Q: The target is annotated as serine protease pic autotransporter, from Dikarya, and may be a single domain: MAAPTEMSTRDISGKYIMSKSLSDDNDEILRLQGVGWMTRKAISIATLYLDVSHFTEDGVEQIVIDQTITGGIKGTKEHRRFDWVERPHEDHIFGPVLGKSNRLTLGELEQDWLKQDWMEESFLDGKIIYTRAMSDTAKSGRTWSAQQAWGFEQVNGEKRYTRHVYFTGPNGEIIQNRLVGPLVDPD

The starting design is a 63-residue minibinder: NEENLKEFIEFMEILIDFGIEELDENDMSDEEREEQIREDLRELMILTELFIEKQEEEEAKKQ

How does it sit?

A: A computational model supplies every structure and binding change here; none is measured. Two binder helices meet the target. On the first, F8, F11, L15 and F18 cover a largely hydrophobic patch including target M38, A42, I45 and I73. On the second, E43 hydrogen-bonds to target M38 and T39, L50 lies against the target's strand at I73 and K74, and E53 and E57 form salt bridges with that lysine.

Q: What happens to binding with F11Y, E22W and E43Q?

A: It likely falls sharply, and no reliable pose emerges. Tyrosine brings a hydroxyl to the patch around target A42 and I45, tryptophan adds bulk beside target W37, and glutamine removes the charge that accepted hydrogen bonds from target M38 and T39. Any could be responsible.

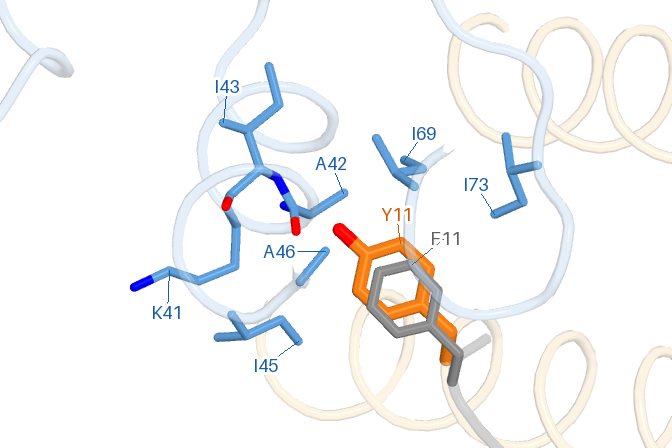
F11Y, overlaid on the earlier pose near target A42, I45 and I73, with the old side chain gray, the new orange and the target blue. These views use one predicted model apiece and draw its polar contacts as dashes; the text follows the consensus of the predictions, so the two can differ.

Q: Assess whether I46T with F51Y damages binding.

A: It doesn't; predicted binding improves, and this becomes the baseline. T46 still meets target H92, while Y51 keeps target G72 but loses G71. Both substitutions add a hydroxyl, which may suit partly exposed positions, though the contacts don't explain the gain.

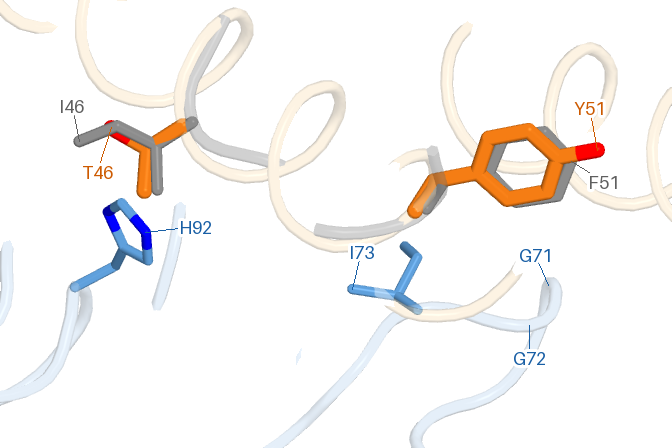
I46T and F51Y beside target G71, G72 and H92.

Q: Is combining E22F, L47M and L50G neutral?

A: No, it is predicted to be very detrimental. F22 stays against target W37, and M47, on the second helix, trades target I73 for M38, T39 and A42. G50 keeps the backbone hydrogen bond to target K74 but has no side chain to cover I73, H92 and I93. That lost packing, and glycine's poor helix propensity, are plausible costs.

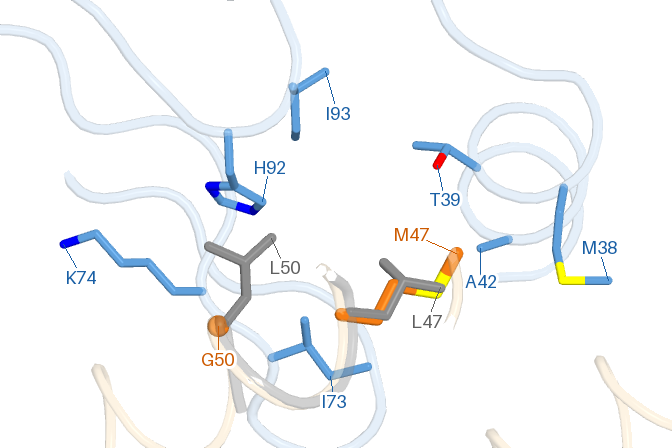
L47M and L50G near target M38, I73 and H92.

Q: True or false: F11V, L15M and L50I would outperform the baseline.

A: False; the variant is expected to underperform badly, with no dependable pose. Valine has less reach than the ring spanning target A42 to I73, methionine is more flexible than the leucine against target M38, and isoleucine branches close to the backbone. Together they may loosen the hydrophobic fit.

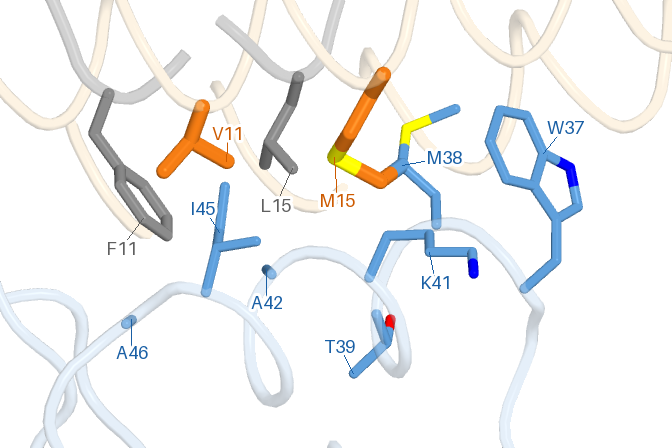
F11V and L15M facing target M38, A42 and I45.

Q: True or false: E43R with L44F would boost affinity.

A: False; predicted affinity drops steeply, and the binder's placement is uncertain. Arginine cannot accept the hydrogen bonds glutamate took from target M38 and T39, while phenylalanine may crowd that methionine.

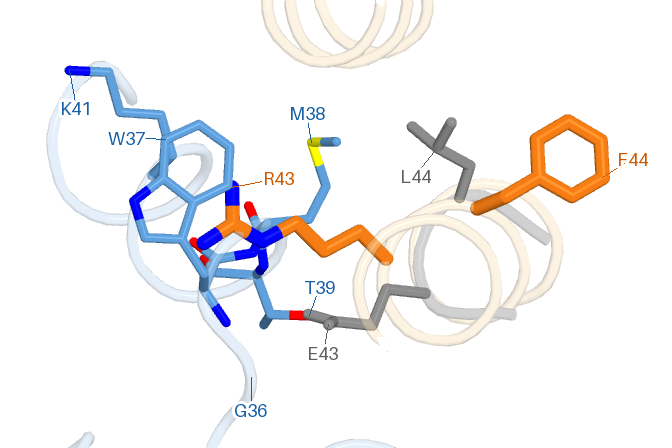
E43R and L44F, overlaid on the earlier pose near target M38 and T39.

Q: Does the variant with F18A and K54Q bind less well than the baseline?

A: No, about as well in the model, so the baseline stands. A18 keeps target K41 but loses I45, which binder I14 now touches. Q54 still lies against target T68, G72 and K74, without the hydrogen bond to T68. The ring and that bond look dispensable here, though new contacts could be compensating.

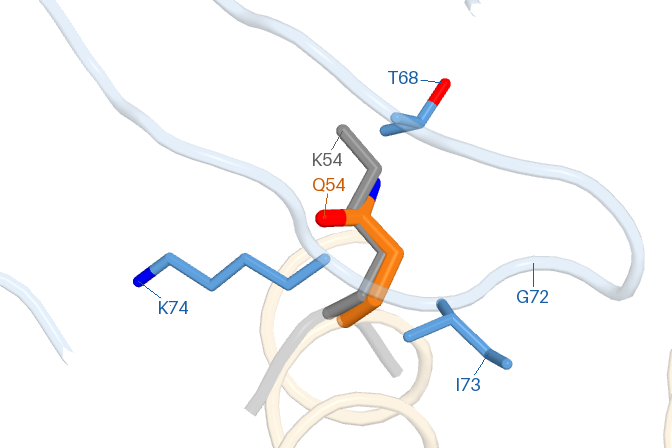
K54Q beside target T68, G72 and K74.

Q: What happens to binding with F8L and D40I?

A: It likely goes down a long way. L8 still touches target I73, and I40 adds target W37 to its M38 contact. However, binder E43 loses its contact with target G36 and its hydrogen bond to the M38 backbone, which may outweigh the extra packing.

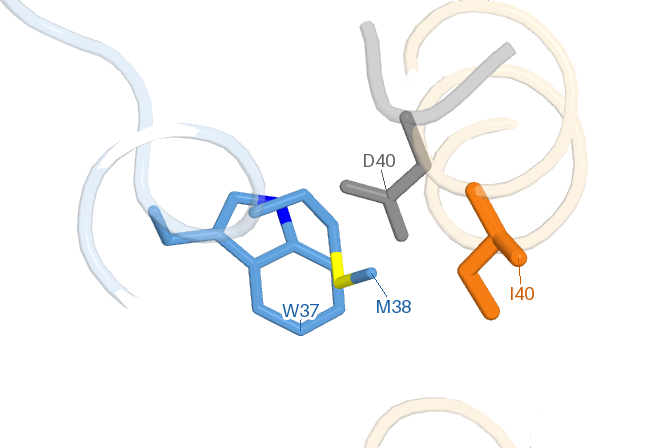
D40I next to target W37 and M38.

Q: Assess whether E22F, E43N and K54H damage binding.

A: They do; computed binding suffers greatly, leaving no trustworthy pose. Asparagine is neutral and shorter than glutamate, so it may fail to reach target M38 and T39. The new rings, near target W37 and T68, could also contribute.

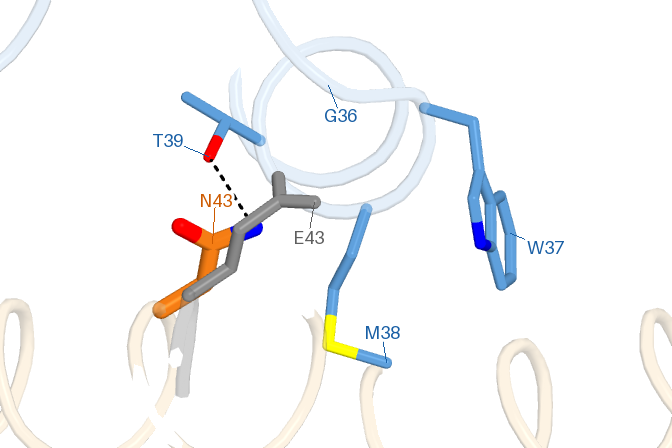
E43N near target G36, M38 and T39.

Q: Is E22V with D40H a neutral change?

A: No, it is predicted to be detrimental. V22 stays on target W37, and H40 touches that tryptophan as well as M38. Binder Q55 gains a hydrogen bond to the target's G72 backbone, while binder E49 leaves target H92. These shifts don't clearly explain the decline.

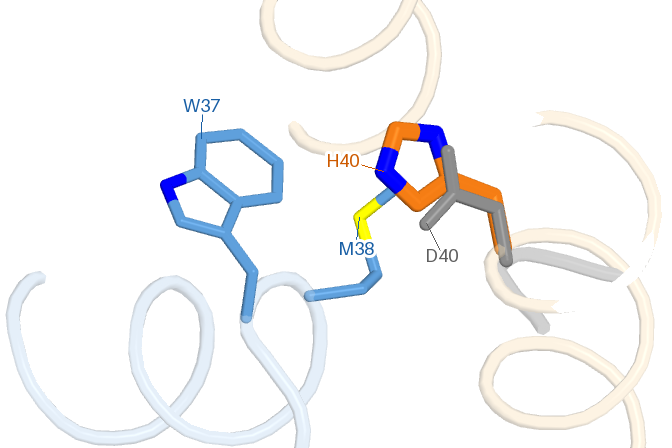
D40H against target W37 and M38.

Q: True or false: E43L, L50Y and Q55N would outperform the baseline.

A: False; the prediction is far poorer, without a credible pose. Leucine's side chain cannot hydrogen-bond to target M38 or T39, and tyrosine may be too large between target I73 and H92. Q55 only grazed target G72, making it a less obvious suspect.

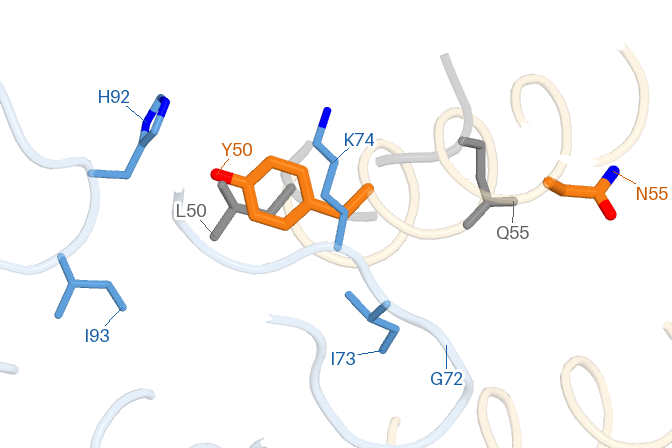
L50Y and Q55N near target G72, I73 and H92.

Q: True or false: F18L with L50I would boost affinity.

A: False; modelled affinity falls a great deal. L18 retains target K41 and I45. I50 keeps target I73 and H92 but loses I93 and K74, including the backbone hydrogen bond, and binder E53 loses its salt bridge to K74. Leucine's shape may matter beyond its hydrophobicity, though it wasn't changed alone.

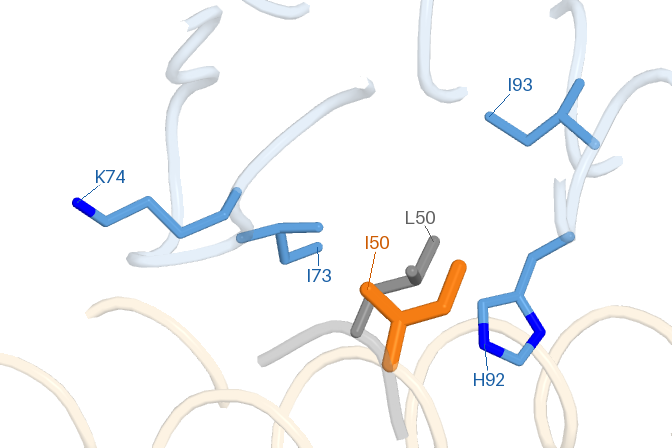
L50I among target I73, K74, H92 and I93.

Q: Does the variant with L44F and K54R bind less well?

A: Yes, it is predicted to bind much less well. F44 hardly reaches target M38, which leucine packed against. R54 keeps lysine's neighbors but not its hydrogen bond to target T68. Binder D40 shifts from target M38 to W37, and binder F11 loses target T70. Since Q54 also lacked the T68 bond without evident cost, disruption around M38 seems the likelier cause.

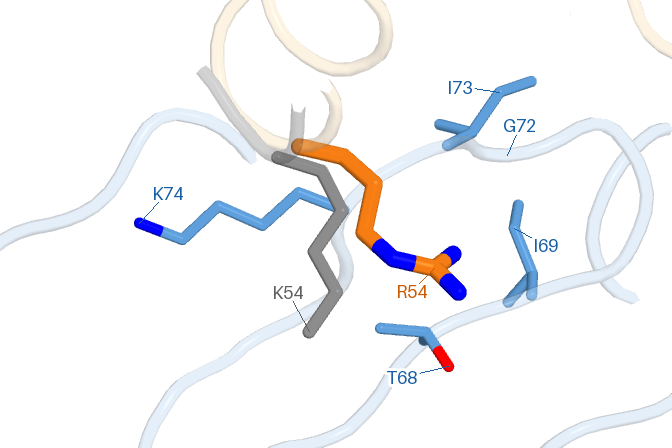
R54, from K54R, beside target T68, G72 and K74.

Q: What happens to binding with L15F, F18N and E49I?

A: It likely plummets, and the pose is unresolved. Phenylalanine may overfill the space by target M38 and A42, asparagine puts a polar group by target I45, and isoleucine removes a charge beside target H92. Their effects can't be separated.

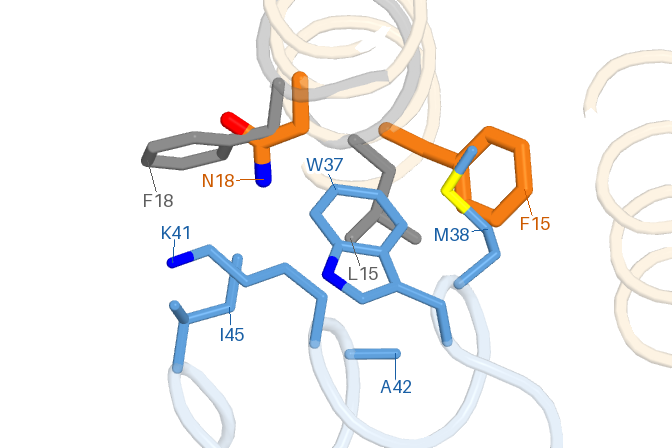
L15F and F18N, overlaid on the earlier pose near target K41, A42 and I45.

Q: Assess whether L44F with Y51K damages binding.

A: It does; predicted binding suffers heavily, with no convincing placement. Lysine replaces the flat ring on target G72 and brings positive charge near target K74. Phenylalanine again displaces the leucine on target M38, so either substitution may be at fault.

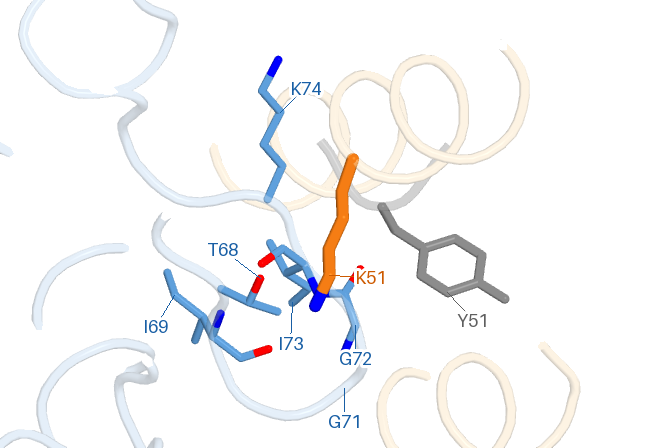
Y51K, overlaid on the earlier pose near target G72 and K74.

Q: Are N4R, E22F and D40N neutral together?

A: No, they are predicted to be beneficial, and the variant becomes the baseline. R4 only brushes target G71 and G72, F22 rests on target W37, and N40 keeps target M38. Binder Q55 gains a hydrogen bond to the target's G72 backbone. A ring plausibly suits tryptophan, but E22F also appeared in two much poorer variants, and the Q55 bond in a poorer one, so neither earns sole credit.

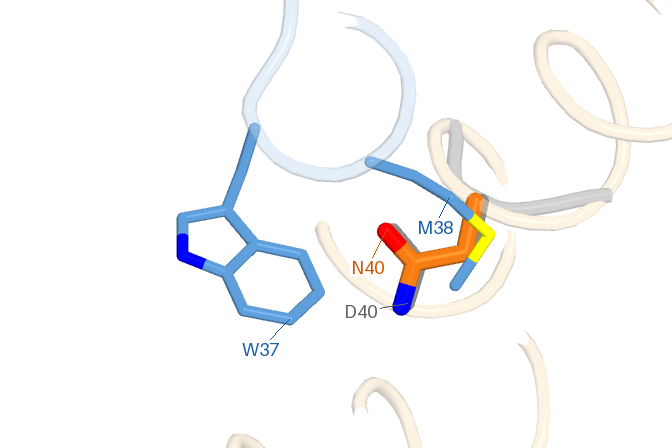
D40N beside target W37 and M38.

Q: True or false: E43Y, L44W and L50E would outperform that baseline.

A: False; they are expected to do far worse, and no pose is reliable. Bulky rings replace the glutamate and leucine fitted around target M38, while a charge lands beside target I73 and I93. Both regions probably lose their fit.

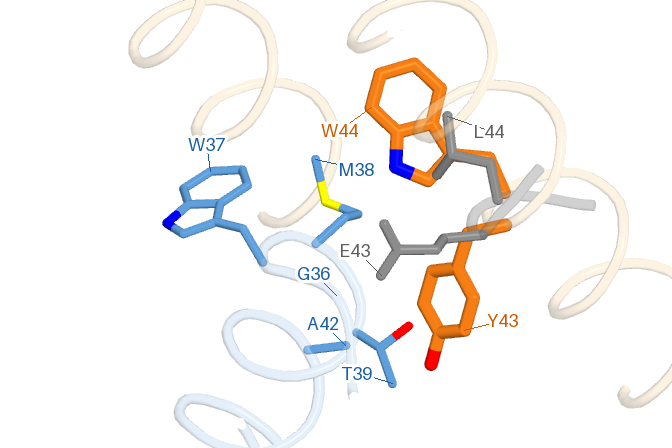
E43Y and L44W near target W37, M38 and T39.

Q: True or false: F8L with L50V would boost affinity.

A: False; computed affinity drops sharply, with the binder's position in doubt. Both original residues packed against target I73, and shrinking them may leave it poorly covered.

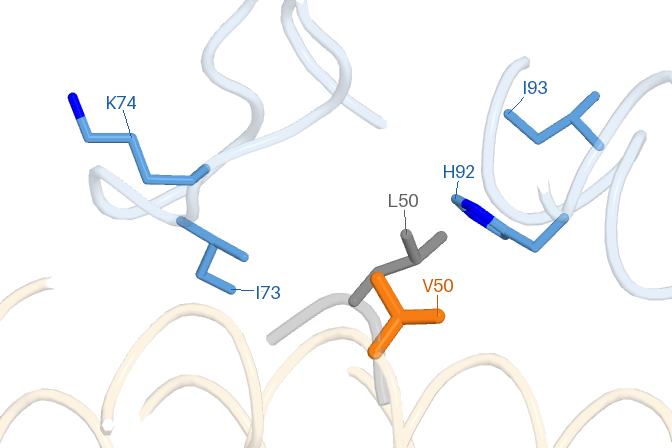
L50V near target I73, H92 and I93.

Q: Does the variant with F8V, G19D and Y51N bind less well?

A: Yes, far less well by prediction, and it finds no settled pose. The rings on target I73 and G72 disappear, and aspartate adds bulk and charge where glycine just skimmed target W37 and M38. Lost packing and crowding are both possible.

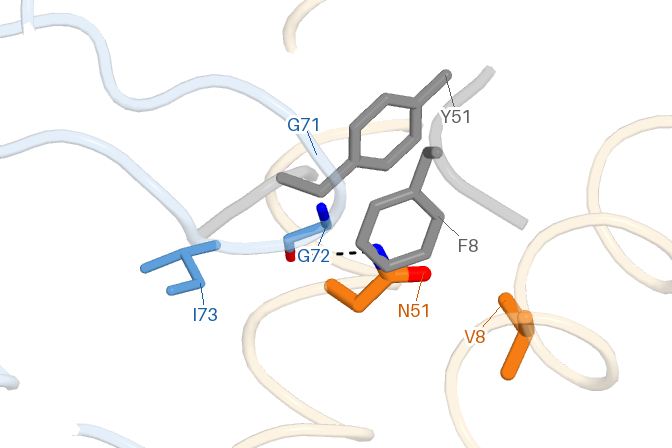
F8V and Y51N near target G71, G72 and I73.

Q: Which design comes out best overall?

A: The one carrying I46T and F51Y, followed by N4R, E22F and D40N. It has a confidently modelled interface and is predicted to bind better than the start.

Its sequence is: NEERLKEFIEFMEILIDFGIEFLDENDMSDEEREEQIRENLRELMTLTELYIEKQEEEEAKKQ

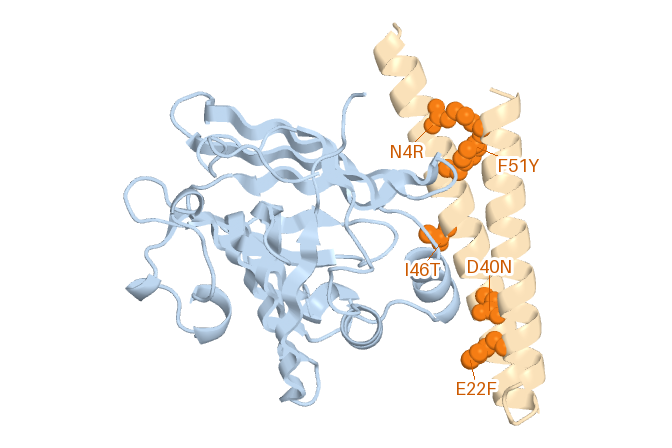
The final complex, with the target pale blue, the binder pale orange and side chains changed from the start as orange spheres.

Q: What does this target want from a binder?

A: The predictions favor a fitted hydrophobic face, with binder F8, F11 and L15 covering target A42, I45 and I73. They favor glutamate at binder 43 to hydrogen-bond with target M38 and T39, leucine at 44 against M38, and leucine at 50 against target I73, K74, H92 and I93. Every variant altering one of these binder positions fared far worse, although always with accompanying substitutions.

Around that core, the preferred design has binder rings at 22 and 51 on target W37 and G72, small polar residues at 40 and 46, and glutamates at 53 and 57 pairing with target K74. Binder positions 18 and 54 appear to tolerate alanine and glutamine together. The predictions argue against losing the carboxylate at 43, adding bulk at 44, shrinking the ring at 8, or reshaping the leucine at 50, even to isoleucine.